Our target is a UPF0033 domain-containing protein, possibly just one domain of it: MAEANEELDVRGLNCPQPILRLRVGLKKIKPGQVLQVIATDPGSTRDIMTFCEQTDNTLLSSSQEAGNYIFFIQKD

We start from this 70-residue minibinder: SEEEIERIFDKIEEIIDEILEKAEERGDYRALRQFEESKRRIKKMRREGVSLNELKAILYLVKRFLRKLN

In silico complex, binder last:
């Protein structure tokens, strides 16, 4: 797993804010690059999966540690 | 199409306004603050442009959130 090219912190934010900020964060990177997202909303996994599927971005990994949800998303 | 995009934006804003109404009724001030910021970001998105697929994903998410409140 390559390290992220950019990081996005959406801890403390609930639907739909994490997705609205994810959209902006993906604009900061080029196709093939990776954005790391850290969230606390337990619904973020489903929301991020839905967004990636609808927009053809790739969710490379999803993990959970100490109440945080960590995602690595590759821009198509 | 631009007409489809505008129709979806109208629907998203309508849903967010309904969510704000319910949050206010329930005294959920955290939700009020977050959805007011969400509304501002949606209006910025509307001015700047967005892909149809991104917009459809957002519509789905806010619809689901509203159904959970009802």
């Amino acid at each position: 797993m390559a390290e992220a090219n950019e990081e996005l912190d959406v801890r403390g934010l609930n639907c739909p804010q994490p997705i609205l900020r994810l959209r902006v964060g993906l604009k900061k990177i080029k196709p093939g690059q990776v954005l790391q997202v850290i969230a606390t909303d337990p619904g973020s996994t489903r929301d991020i999966m839905t967004f990636c599927e609808q927009t053809d971005n790739t969710l490379l990994s999803s993990s959970q540690e100490a109440g945080n949800y960590i995602f690595f998303i590759q821009k198509d | 199409s631009e007409e489809e995009i505008e129709r979806i934006f109208d629907k998203i804003e309508e849903i967010i306004d309904e969510i704000l109404e319910k949050a206010e009724e329930r005294g959920d001030y955290r939700a009020l603050r977050q959805f007011e910021e969400s509304k501002r970001r949606i209006k910025k998105m509307r001015r700047e442009g967005v892909s149809l697929n991104e917009l459809k994903a957002i519509l789905y998410l806010v619809k689901r959130f509203l159904r959970k409140l009802n």

Let's walk across the site. A target loop, G12 to P16, leads into a helix carrying Q17, I19, L20, R21 and R23. Another helical stretch presents R46, D47, T50, F51 and Q54. The binder meets this mixture of nonpolar, polar and charged groups mainly with its second and third helices.

Every structure and every change in binding here is computed by a model of the interface, and none is measured. We compare each design with the best so far, which we call the baseline.

## Design 1: S38→L

We begin in binder helix 2, where S38 rests against the target's P16. If S38→L is introduced, the predicted verdict for binding is severe impairment. No reliable bound arrangement emerges, so we have no new contacts to read. Leucine may need more room than this spot offers.

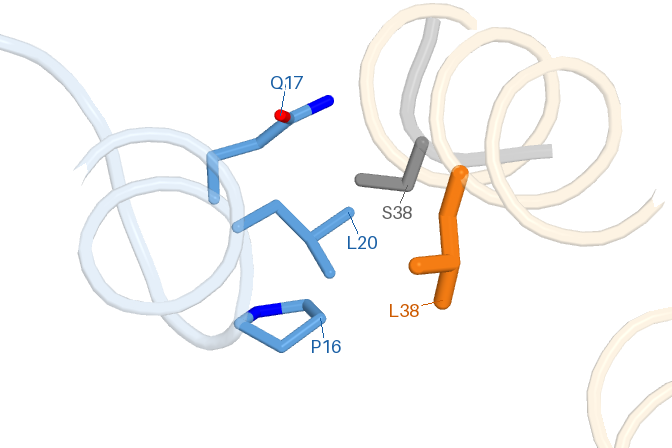
S38→L, with the old side chain in gray, the new one in orange, and target residues P16, Q17 and L20 in blue. These views use one predicted model apiece and draw its polar contacts as dashes; some don't hold up in repeat predictions, and the text doesn't count them.

## Design 2: M45→L + I58→L

The binder's M45 lies against target R23, and its I58 against target L20. Predicted binding with these two leucines worsens sharply, and the binder's placement becomes uncertain. Both replacements stay hydrophobic, which suggests that shape matters, but we cannot tell at which position.

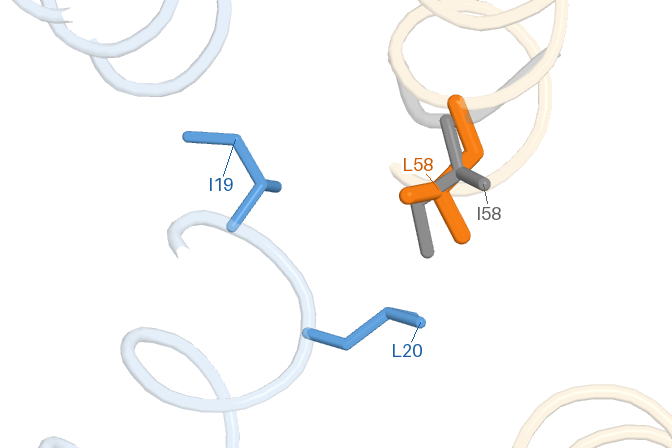
I58→L, with target I19 and L20.

## Design 3: S38→Y

Now the binder's serine beside target P16 becomes tyrosine. Applied to the baseline, S38→Y is predicted to disfavor binding strongly. Again we get no trustworthy complex. Tyrosine keeps a hydroxyl, but carries it on a large ring that probably does not fit.

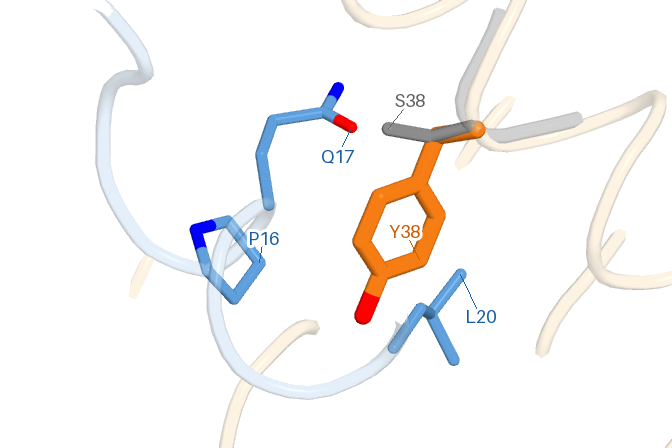
S38→Y, with target P16, Q17 and L20.

## Design 4: S38→M + A57→G

Here we change both S38, next to target P16, and A57, which touches target F51 and Q54. With this pair, the modelled complex seems far more loosely bound, and its geometry is unresolved. Even flexible methionine may be too large at 38, while glycine removes a packing methyl group and tends to destabilize helices. Either could contribute.

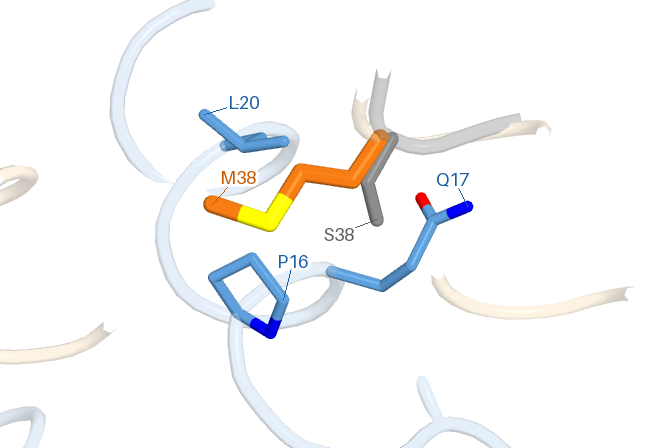
S38→M, laid onto the earlier design's pose, with target P16, Q17 and L20.

## Design 5: N53→R

In binder helix 3, N53 leans on target Q54. Once N53→R is introduced, the binder is predicted to be neither tighter nor weaker. The arginine hydrogen-bonds to the backbone of target Q54 and forms a salt bridge with target D56. The cost of desolvating and ordering a long, charged side chain may cancel that gain. We keep the starting design.

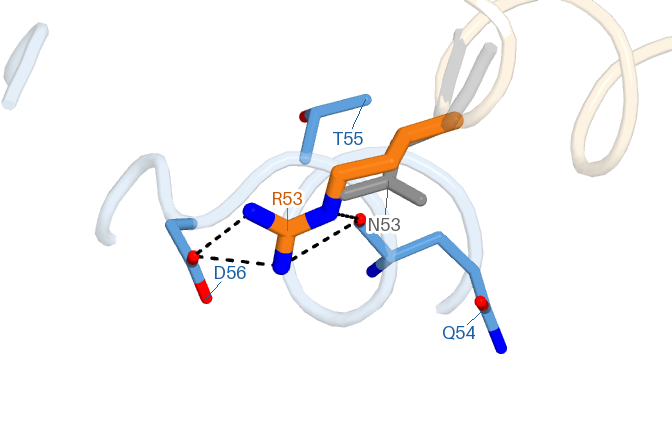
N53→R, with target Q54, T55 and D56.

## Design 6: R30→Q + I58→V

The binder's R30 hydrogen-bonds to the backbone of target G12, while I58 contacts target L20. If both replacements are introduced, the computed verdict is impairment. Q30 only grazes G12, whereas V58 still reaches L20. The lost hydrogen bond is a plausible cause, though the smaller valine may cost something too.

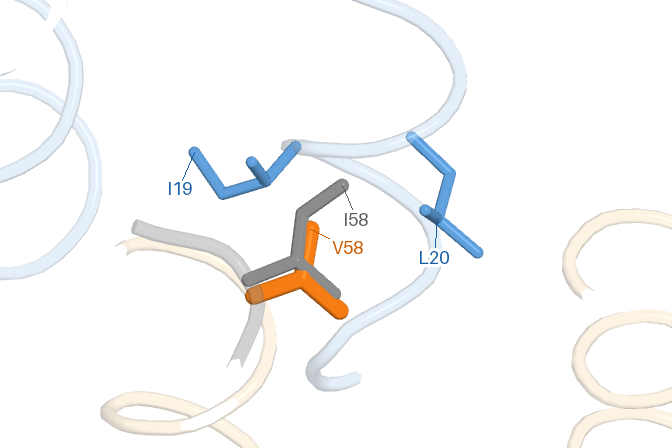
I58→V, with target I19 and L20.

## Design 7: M45→L + R64→M

Recall that M45 contacts target R23. The binder's R64 forms a salt bridge with target D47 and lies against target R46, a like charge. Modelled binding with the two replacements worsens greatly.

L45 now only brushes target L20 and R23, and M64 scarcely reaches R46, although binder Q34 gains contact with target N14. Losing the salt bridge and the packing probably outweighs any relief from repulsion.

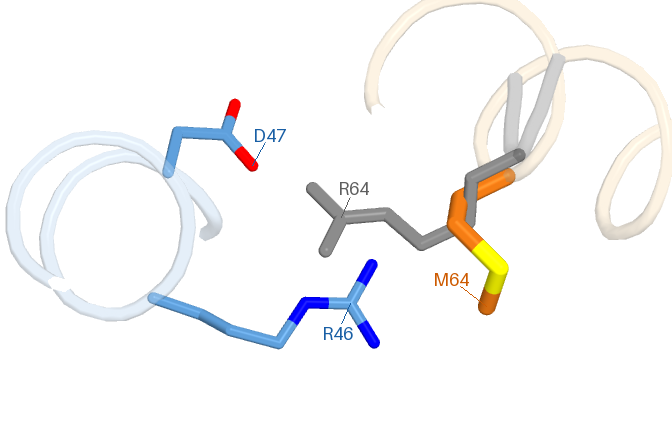
R64→M, with target R46 and D47.

## Design 8: R41→N + R64→Y

The binder's R41 hydrogen-bonds to target Q17 and lies along target L20 and the positively charged R21. R64, again, pairs with target D47. Applied to the baseline, these replacements disfavor binding in the model.

N41 keeps the Q17 bond but loses the packing. Y64 rests on target R46 without a salt bridge, and binder N53 gains a hydrogen bond to the backbone of target Q54. Removing like charges seems not to be enough when useful contacts go with them.

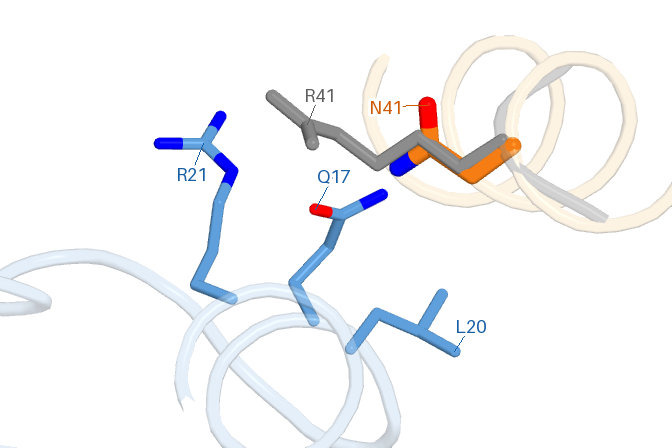
R41→N, with target Q17, L20 and R21.

## Design 9: R41→M + A57→V

We return to R41, beside target Q17, L20 and R21, and to A57, against target F51 and Q54. With R41→M + A57→V, the predicted complex seems far more tightly bound, and this becomes our baseline.

M41 sits on L20, and V57 keeps alanine's partners. Binder N53 gains the hydrogen bond to the Q54 backbone, while binder E37 stops packing against Q17. Methionine plausibly removes repulsion with R21 while preserving the nonpolar contact that asparagine loses, and valine may fill its space better. Since they arrive together, we cannot divide the credit.

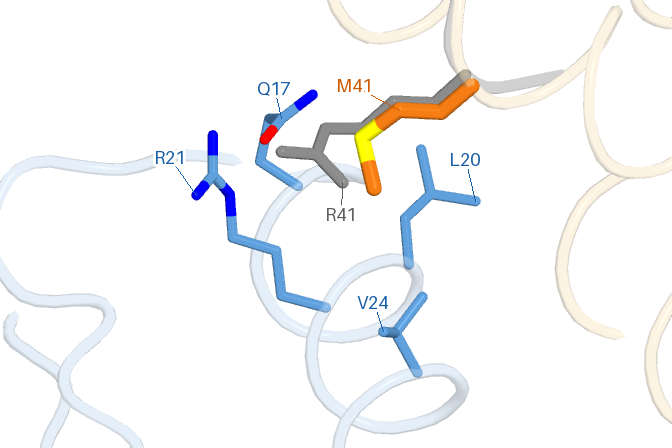
R41→M, with target Q17, L20, R21 and V24.

## Design 10: E37→N + V50→Q

In this baseline, binder E37 forms a salt bridge with target R21, and V50, in a binder loop, touches target R23. Once both are replaced, we expect a weaker binder from the model. N37 hardly reaches target Q17 or R21, and Q50 hydrogen-bonds to R23. That bond may not repay the lost charge pair and nonpolar contact.

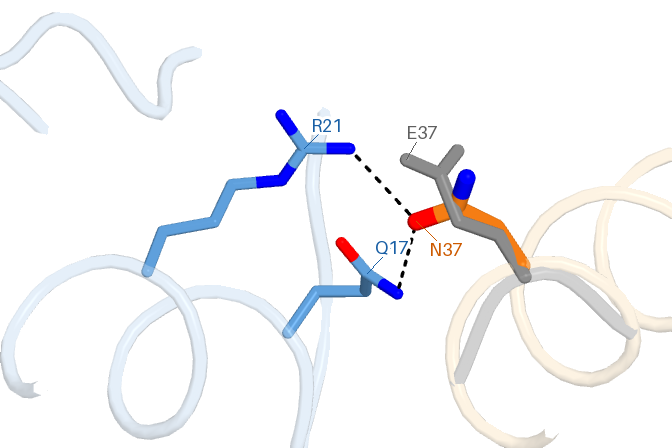
E37→N, with target Q17 and R21.

## Design 11: S38→D

The binder's S38 now hydrogen-bonds to target Q17. If S38→D is introduced, the predicted verdict is a large impairment.

D38 keeps that bond and presses against target P16 and L20. Binder Q34 and L61 gain contacts with target C15, and binder E48 pairs with target K27. But look at the target loop: binder R30 and Q34 lose their hydrogen bonds to the G12 backbone, and Q34 leaves L13. A larger, charged group beside nonpolar residues probably carries a burial cost and shifts the hold on this loop.

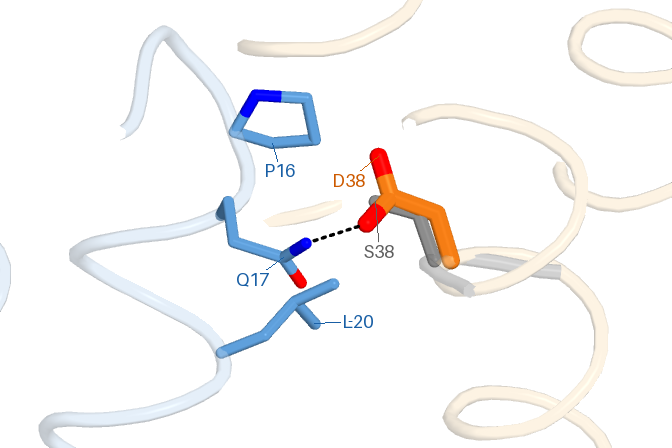
S38→D, with target P16, Q17 and L20.

## Design 12: F65→V

Late in binder helix 3, F65 lies against target C15. Predicted binding with F65→V improves. Valine still touches C15, and binder L61 now reaches it too, so the smaller side chain may let the helix settle more snugly. We carry V65 into the baseline alongside M41 and V57.

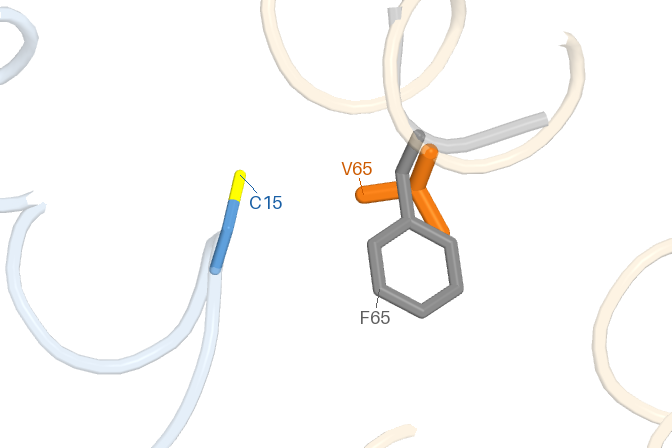
F65→V, with target C15.

## Design 13: E37→K + L61→F

At this point binder E37 only skims target Q17 and R21, while L61 nestles among target C15, P16, I19 and D47. Applied to the baseline, this pair strongly disfavors computed binding.

K37 also stays at the fringe. F61 trades P16 for target T50, binder N53 loses its bond to target Q54, and binder R64 comes away from target R46. The ring may displace helix 3, and the lysine may be repelled by R21, but neither effect is isolated.

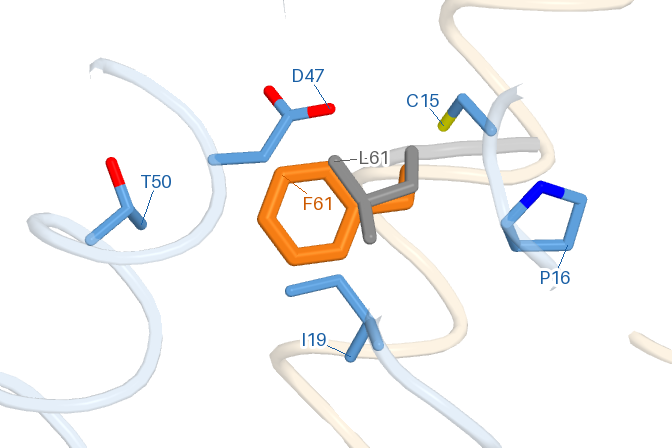
L61→F, with target C15, P16, I19, D47 and T50.

## Design 14: E37→D

What if we shorten E37, on the edge of target Q17 and R21, but keep its charge? With E37→D, the modelled complex seems about as tightly bound. D37 hydrogen-bonds to Q17 and forms a salt bridge with R21. Competition from water may leave little net gain from these bonds, and the baseline stays.

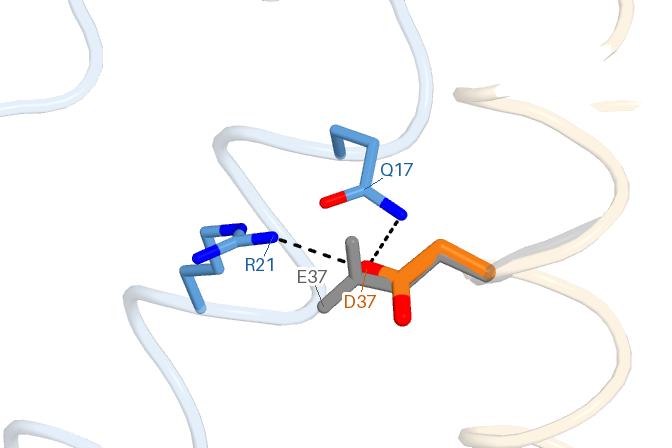
E37→D, with target Q17 and R21.

## Design 15: E14→R

E14, in binder helix 1, has no persistent contact with the target. Once E14→R is introduced, the binder becomes neither tighter nor weaker in the prediction. The arginine finds no partner either, which probably explains why reversing the charge matters so little.

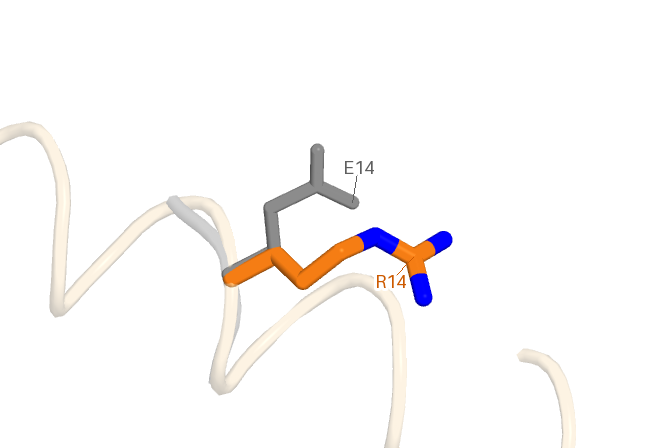
E14→R, with no target residue near enough to draw.

## Design 16: E37→D + S51→P

Binder E37 lightly touches target Q17 and R21, while the binder's loop residue S51 has no lasting partner. If both replacements are introduced, the predicted verdict is essentially no change. D37 again bonds to Q17 and R21, P51 stays out of contact, and the backbone of binder G49 loses a hydrogen bond to target R23. These shifts appear minor or offsetting, and we keep neither replacement.

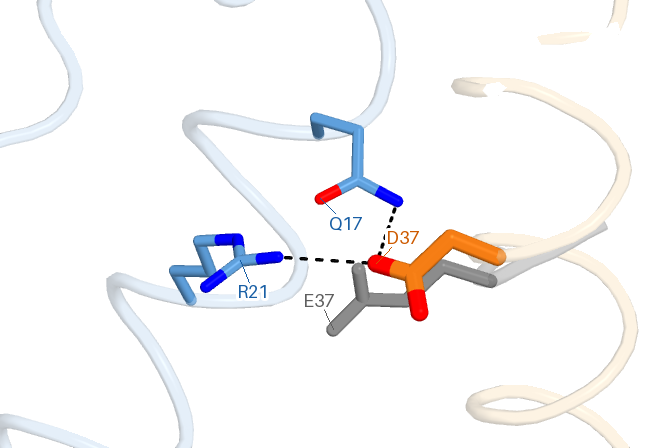
E37→D, with target Q17 and R21.

## Design 17: K63→R

K63 belongs to binder helix 3 but does not consistently touch the target. Computed binding with K63→R holds. Arginine preserves the charge and likewise stays off the interface, so there is probably little to change. The baseline stands.

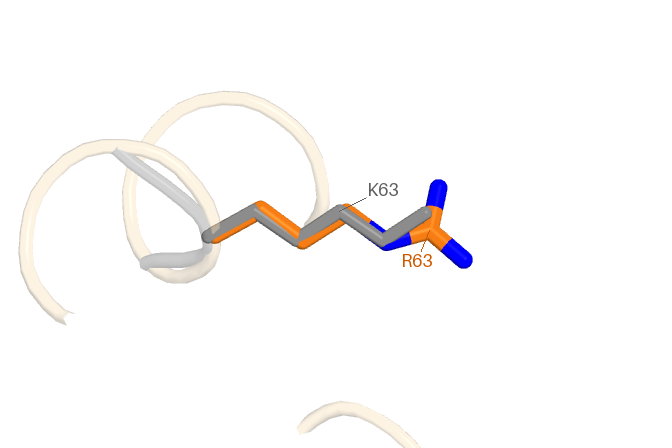
K63→R, with no target residue near enough to draw.

## Design 18: S38→D + N53→R

Binder S38 hydrogen-bonds to target Q17, and N53 to the backbone of target Q54. Applied to the baseline, the two replacements are predicted to disfavor binding.

Both bonds survive, R53 pairs with target D56, and D38 contacts target P16 and L20. Binder Q34, however, shifts toward target N14 and C15, giving up its contacts with G12, L13 and Q17. Aspartate is the likelier culprit, given how each replacement behaves alone on earlier baselines.

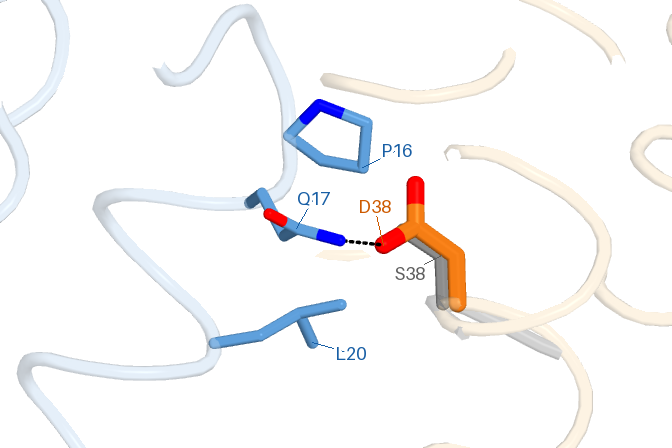
S38→D, with target P16, Q17 and L20.

## Design 19: E21→R + S38→D

The binder's E21, in helix 1, has no regular target partner, while S38 bonds to target Q17. With this pair, the modelled complex seems more loosely bound.

The new arginine stays off the interface. D38 again meets target P16, Q17 and L20, and binder E37 gains a hydrogen bond to Q17. Binder Q34 bonds to the backbone of target C15 but loses G12, L13 and Q17. This recurring disturbance at the loop points toward D38.

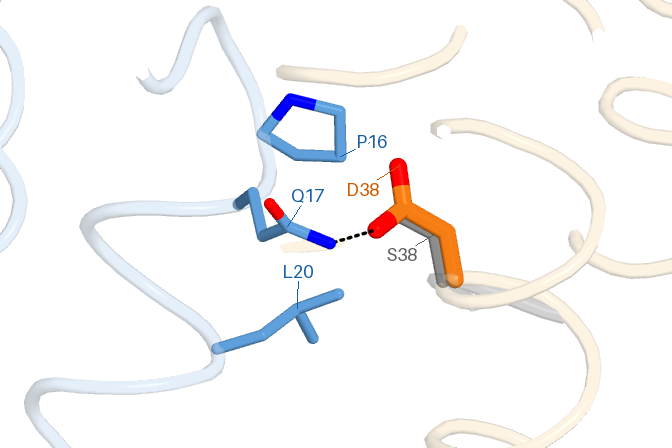
S38→D, with target P16, Q17 and L20.

## What this target wants

Our best design carries R41→M + A57→V + F65→V. Its interface is confidently modelled, and it is predicted to bind far better than the start.

Here is its sequence: SEEEIERIFDKIEEIIDEILEKAEERGDYRALRQFEESKRMIKKMRREGVSLNELKVILYLVKRVLRKLN

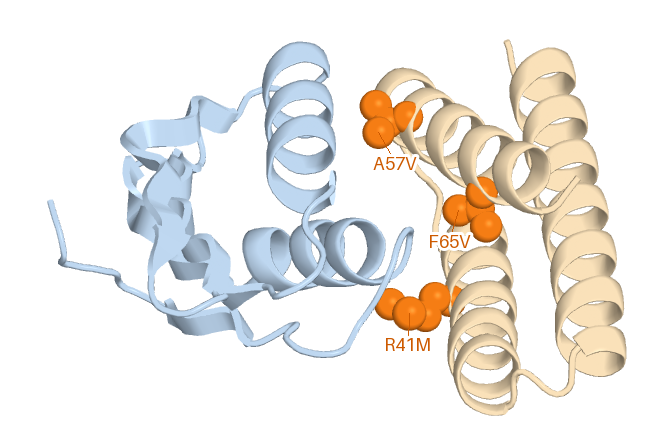
The final complex, with the target in pale blue, the binder in pale orange, and side chains that differ from the start as orange spheres.

So what do we take away? The predictions favor a nonpolar center of well-fitted side chains. Binder M41 and I58 cover target L20, F35 and V62 meet target P16, and L61 sits among target C15, P16, I19 and D47. Methionine at 41 is favored jointly with valine at 57, which lies against target T50, F51 and Q54. At 65, valine suits target C15 better than phenylalanine does.

Around that center, the predictions favor keeping the polar anchors: binder R30 and Q34 on the backbone of the target loop, and R64 paired with target D47. Target R23 is held by binder M45 and by a salt bridge from E54, a position we never vary. Binder position 38 does best as a small serine, since every design with leucine, tyrosine, methionine or aspartate there fares worse.

The predictions also discourage leucine at binder position 45, leucine or valine at 58, phenylalanine at 61 and loss of the acid at 37, although that evidence, like the evidence for R30 and R64, comes from paired replacements. Extra salt bridges at the rim and changes away from the interface bring little predicted benefit.